# Substitutions in a nanobody against biotin carboxyl carrier protein

The target is the biotin carboxyl carrier protein of acetyl-CoA carboxylase from Eubacteriales.

Target sequence: MEFDKIVKLIHAVGESGLSEFSFEEGALKISMRGGEKQGKTVEFLPKAVEIKEEIKEKTAVITGKTVKSPLVGTFYAAPSPEAETFVKKGDTVKKGQVLGIVEAMKLMNEIESEYDGVVEDILIGNEDTVEYGQPLFVIA

Starting nanobody, numbered sequentially rather than by an antibody scheme: QVQLVESGGGLVQAGGSLRLSCAASGFTISHGMPAWYRQAPGKEREWVAAITGSSGITKYADSVKGRFTISRDNAKNTVYLQMNSLKPEDTAVYYCYVRMGGEYWGQGTQVTVSA

The two are predicted to dock like this:
Amino acid sequence: MEFDKIVKLIHAVGESGLSEFSFEEGALKISMRGGEKQGKTVEFLPKAVEIKEEIKEKTAVITGKTVKSPLVGTFYAAPSPEAETFVKKGDTVKKGQVLGIVEAMKLMNEIESEYDGVVEDILIGNEDTVEYGQPLFVIA
Amino acid sequence: QVQLVESGGGLVQAGGSLRLSCAASGFTISHGMPAWYRQAPGKEREWVAAITGSSGITKYADSVKGRFTISRDNAKNTVYLQMNSLKPEDTAVYYCYVRMGGEYWGQGTQVTVSA
């Protein structure tokens, strides 16, 4: 018996108002007994919710302050593909220092650090597409 | 229509200097990423220098660091390359380049450095 069909059976029994249900097919036996909170299979849902929350929490493991993209566009780490990047992991930066460029609508928007500190991580690659509010740099 | 027109090339002796100019029309320099490239006879085109159009941050190829200076004048919509202490290996056609939604190239200007 497929797991999805078992879940559907549990919901049907809960909605039916029965206090007890049993089923037998060959070597397979299924028994269900209603409790004080019958009709809820929420125990299966909390696991799915926890997975979603855990995934979101992993993306929030960034411990430093972030510099985010102000618009949708294309990220450039240097003024030319062959040039040295504006900054590297481990560099000390000051508020107002250019970290990279986001091109949108044929305009080059220079992305400045909002913080004094050290570049802890660079979260985006050269010529990658970025979204509004996407973290680009971690300053610690 | 975007246009890039280079000038200032010519013949110079080793140790000499030249100043290249690139006049832009059809776009605003401060909105793009202007650069200079060069191509020597029989070689692939190589990047020389770049400058950000707004803040004026400059980067250079190792072969020209300390000798060449890229600059811009946003009021004149023009990019410059000051080339000092020229060497015969700097002989090439120099191209103005701008990235702004696409790639735009000038026609090139010949620089020849004699020994």

All structures, and all judgments of whether a change strengthens, weakens or preserves binding, are computed rather than measured.

(1) S54R+M100G is predicted to stabilize the complex relative to the starting design. In the binder's CDR2, S54 only grazes target E110, whereas R54 packs against it, makes backbone hydrogen bonds with it and forms a salt bridge with target E112. A positive side chain plausibly suits this acidic strand. In CDR3, M100G gives up packing against target K106. Neither substitution is tested alone, and both are carried forward.

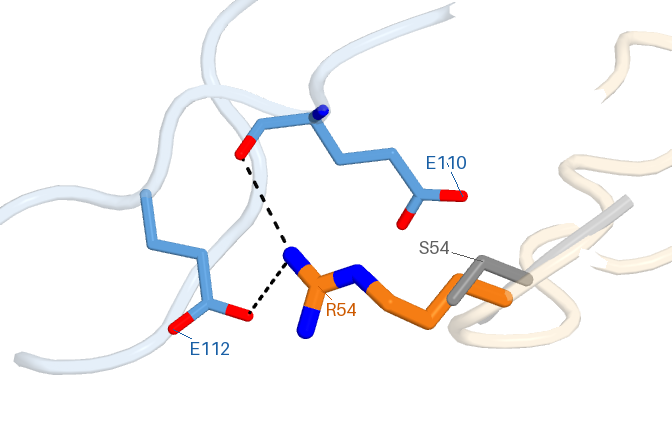
S54R beside target E110 and E112, with the old side chain gray, the new one orange and target residues blue. In every panel, a dashed line is a polar contact in that particular model; the discussion ignores those that don't recur across predictions.

(2) The binder bearing I57T+R99Y is predicted to engage the target about as tightly as the best design so far. Binder position 57 trades contact with target V98 for F86. Y99 keeps the arginine's packing against target Y76 and M108 and adds hydrogen bonds to target Y76 and E103. Losses elsewhere, including the hydrogen bond from binder Y37 to target E82, may offset these gains. Neither substitution is kept.

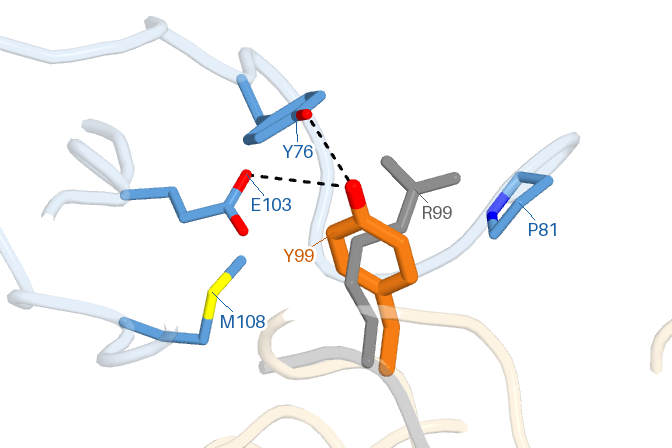
R99Y with target Y76, P81, E103 and M108.

(3) Engineered into the best design so far, G32S leaves predicted binding about the same. Glycine and serine at this CDR1 position both merely brush target M108, so the added hydroxyl apparently finds little to do. G32 stays.

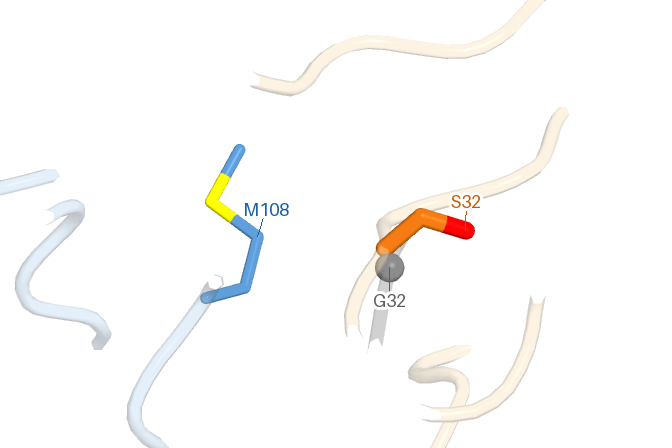
G32S beside target M108.

(4) Swap in K59R and the nanobody becomes a stronger predicted binder. Both side chains lie against target P79 and A83, but arginine also hydrogen-bonds to the backbone of target E84 and T85. Its broad guanidinium group can donate to several carbonyls at once, which probably suits this loop. This CDR2 substitution is carried forward.

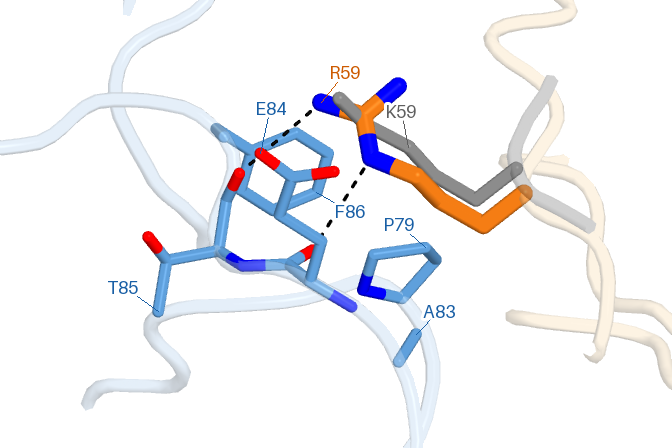
K59R with target P79 and the loop from A83 to F86.

(5) One would expect the S55P+G100Y mutant to bind far more weakly than the best design so far. It cannot be placed reliably on the target, so only the old contacts offer clues. Binder S55 hydrogen-bonds to target E110 through both backbone and side chain, and proline has neither an amide hydrogen nor a hydroxyl. Tyrosine also adds bulk near target E103, K106 and M108. Either change could be responsible, and both are discarded.

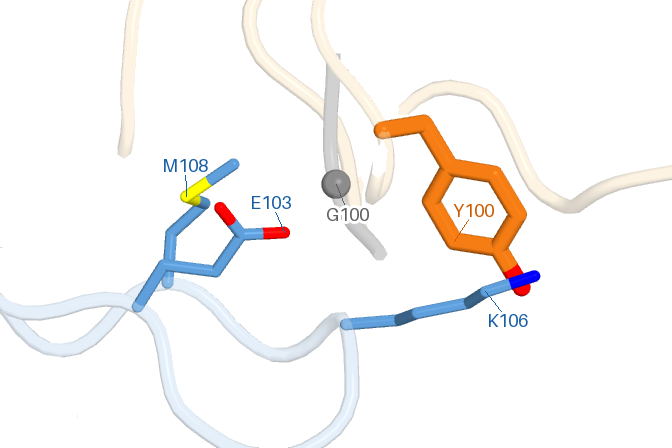
G100Y with target E103, K106 and M108.

(6) The modelled interface of M33I+R54P is far worse than that of the best design so far, and no dependable bound arrangement emerges. In CDR1, M33 rests on target Y76, P79, I101 and M108, a hydrophobic patch that a branched isoleucine may fit poorly. Proline at binder position 54 could disrupt the backbone hydrogen bond to target E110. The effects cannot be separated, and neither substitution is kept.

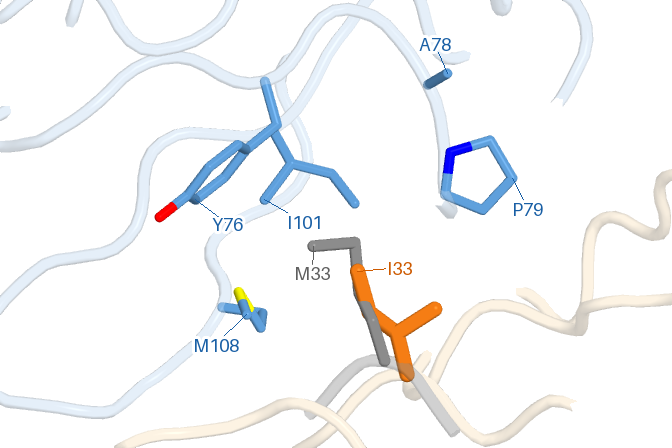
M33I among target Y76, P79, I101 and M108.

(7) H31I+G100Y is predicted to destabilize the complex greatly. In CDR1, I31 retains the histidine's packing against target L107 and its backbone pairing with target M108, while binder Y100 gains contact with target K106. These contacts do not explain the loss. G100Y also occurs in mutant 5, which casts suspicion on it without isolating it. Both substitutions are dropped.

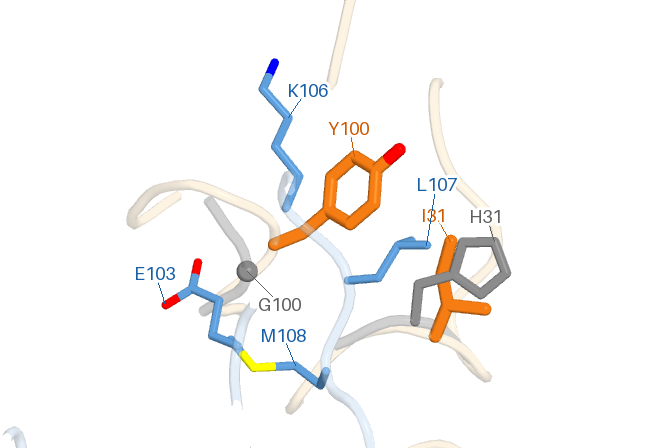
H31I+G100Y with target E103, K106, L107 and M108.

(8) The binder bearing S55N+I57V is predicted to grip the target more tightly than the best design so far. N55 preserves the serine's hydrogen bonding to target E110, adds a bond to target E112 and packs against target V98 and E110. The longer amide seems well suited to spanning the two glutamates. V57 keeps the isoleucine's contacts with target F86 and V98, and nearby binder T52 and G53 gain hydrogen bonds to target E110. The substitutions are carried forward as a pair.

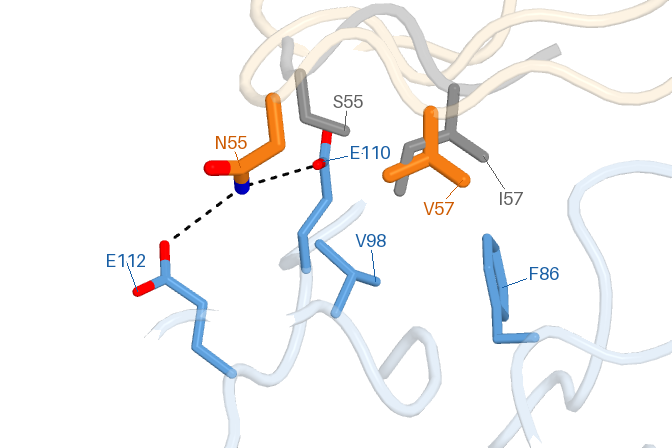
S55N+I57V with target F86, V98, E110 and E112.

(9) Introduced into the best design so far, T52S+R99K sharply loosens predicted binding, leaving the binder's placement uncertain. T52 in CDR2 packs against target F86 and E110 and hydrogen-bonds to the latter. Serine keeps the hydroxyl but lacks the methyl group that may hold it in position. At binder position 99, lysine lacks arginine's flat guanidinium and may cover target Y76 less well. Neither is adopted.

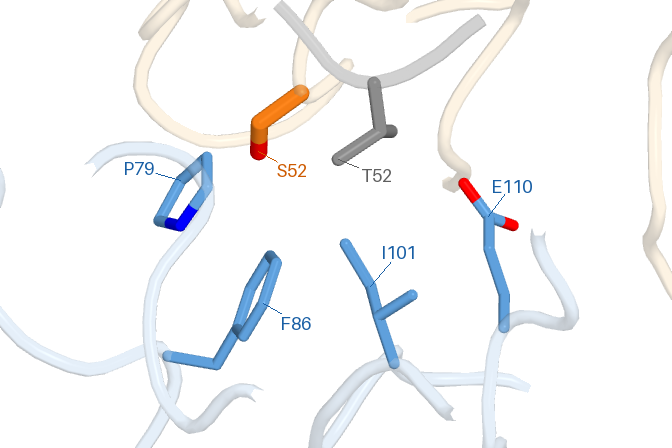
T52S with target P79, F86, I101 and E110.

(10) Swap in T52Q+G101W and the result is a much weaker predicted binder, with no trustworthy model of the complex. Glutamine may be too long for the threonine's place between target F86 and E110. Tryptophan puts a large ring in CDR3 where glycine only skims target E103 and K106. Either could disturb the fit, and both are set aside.

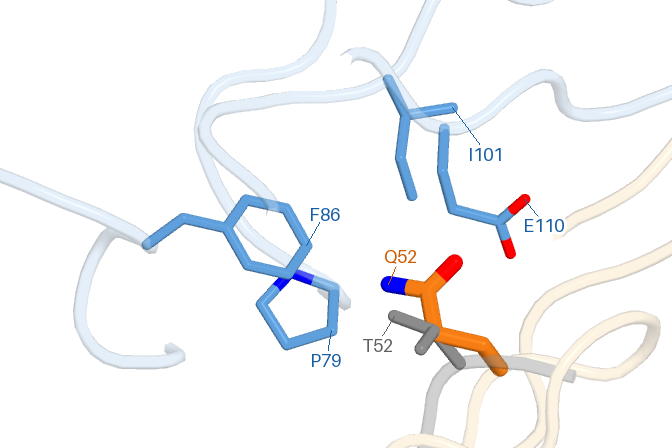
T52Q with target P79, F86, I101 and E110.

(11) One would expect the A50L+T52Y mutant to bind much less tightly than the best design so far. Its contacts cannot be assigned with confidence. Binder A50 sits against target P79, and binder T52 against target F86 and E110, so enlarging both plausibly crowds CDR2 off this surface. The small residues stay.

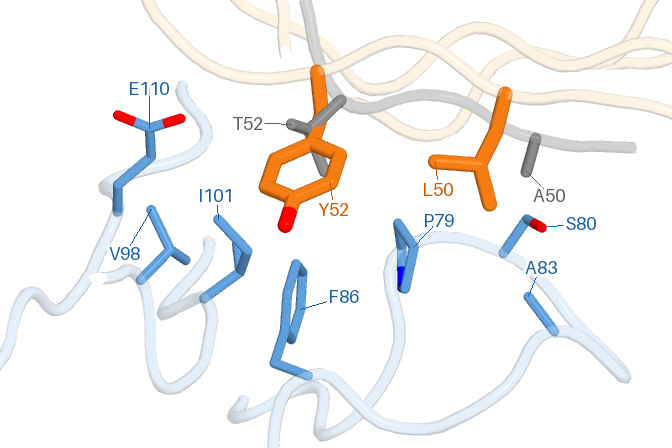
A50L+T52Y with target residues including P79, F86 and E110.

(12) For A50E+G100D, the computed interface is far poorer than that of the best design so far, with no convincing bound position. Glutamate brings bulk and charge to the alanine's nonpolar contact with target P79. Aspartate replaces a flexible glycine near target K106 and M108. Adding negative charges opposite a glutamate-rich site may also cause repulsion. Neither is kept.

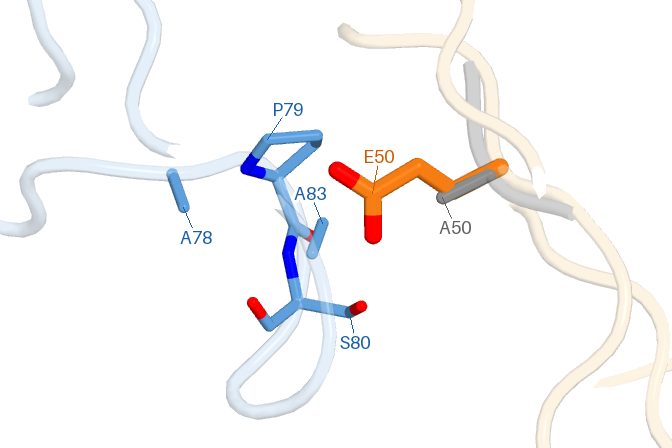
A50E, laid onto the earlier design's pose, with target A78, P79, S80 and A83.

(13) T52Y+R59K is predicted to destabilize the complex severely, and the mutant's orientation is unresolved. Lysine replaces an arginine that now hydrogen-bonds to the backbone of target E84, T85 and F86. Earlier designs accommodate K59, however, so crowding of target F86 and E110 by the tyrosine probably contributes. Both substitutions are rejected.

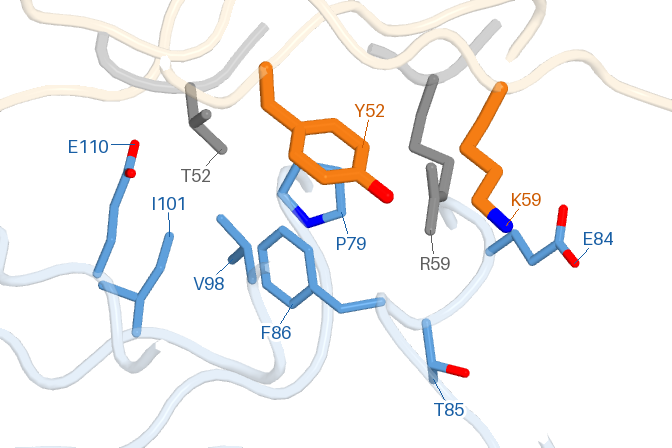
T52Y+R59K with target residues including E84, T85, F86 and E110.

(14) The binder bearing G101P is predicted to engage the target less tightly than the best design so far. Proline keeps the glycine's light contact with target K106 but not that with target E103. Elsewhere, binder R99 gains packing against target M108, while framework K65 loses its salt bridge to target E84. A stiffer CDR3 may shift how the nanobody sits. G101 is retained.

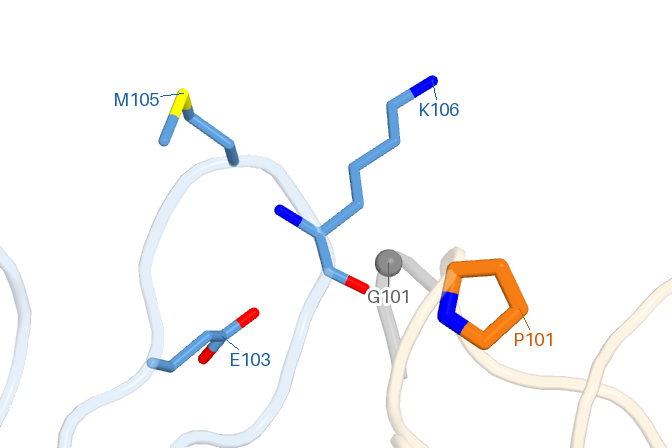
G101P with target E103, M105 and K106.

(15) Built into the best design so far, G53Y+G56S greatly weakens predicted binding. Y53 keeps the backbone hydrogen bond to target E110, but S56 makes no lasting contact, and binder N55 no longer packs against that glutamate. These modest changes hardly explain so large a loss, although one or both glycines may be needed for the shape of the CDR2 turn. Both glycines stay.

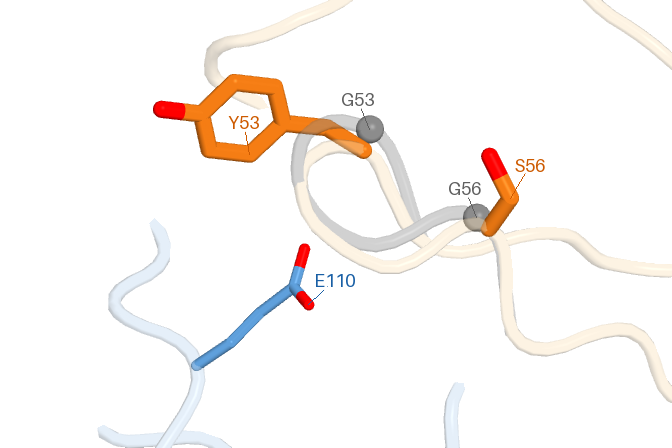
G53Y+G56S beside target E110.

(16) Swap in G101R and the nanobody ends up a weaker predicted binder. Arginine packs against target K106, which glycine scarcely reaches, and binder R99 gains contact with target M108, so the contacts alone do not explain the decline. Like charges may repel, but since proline also does worse here, lost glycine flexibility is a possible common cause. The substitution is dropped.

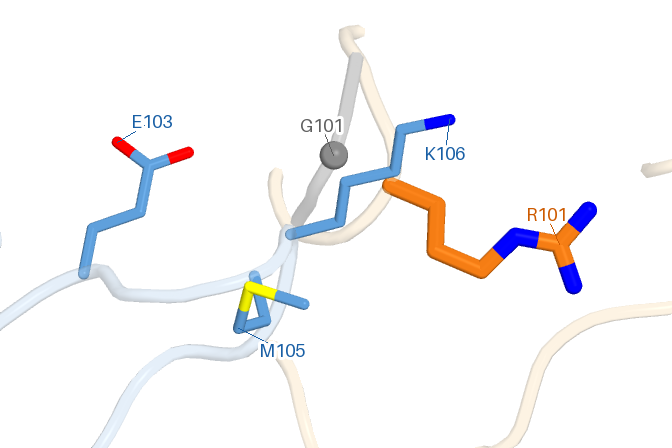
G101R with target E103, M105 and K106.

The best design overall is mutant 8, which carries S54R+S55N+I57V+K59R+M100G. Its predicted binding is far better than that of the starting design, and its interface is modelled with moderate confidence.

Final sequence: QVQLVESGGGLVQAGGSLRLSCAASGFTISHGMPAWYRQAPGKEREWVAAITGRNGVTRYADSVKGRFTISRDNAKNTVYLQMNSLKPEDTAVYYCYVRGGGEYWGQGTQVTVSA

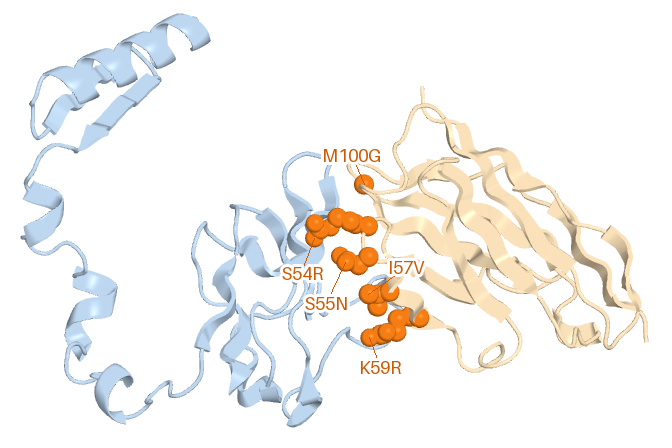
The final complex, with the target pale blue, the binder pale orange and side chains that differ from the start shown as orange spheres.

The predictions favor a binder whose CDR2 supplies hydrogen bonds to the target's acidic strand and neighboring loop. Binder T52, G53, R54 and N55 converge on target E110, largely through their backbone, and the asparagine also reaches target E112. Arginine at binder position 59, the only improvement tested alone, bonds to the target backbone from E84 to F86.

Around this network, the favored design keeps nonpolar contacts: a flexible M33 against target P79, I101 and M108, a small A50 against target P79, and V57 against target F86 and V98. Binder H31 pairs with the backbone of target M108, and binder R99 lies against target Y76. The framework contributes aromatic Y37 and W47 near target E82, and positive K65 opposite target E84.

The predictions favor glycine over proline or arginine at binder position 101. Less certainly, because the evidence comes from paired substitutions, they argue against replacing binder T52, enlarging A50, putting proline at 54 or 55, replacing G53 and G56 together, or placing tyrosine or aspartate at 100.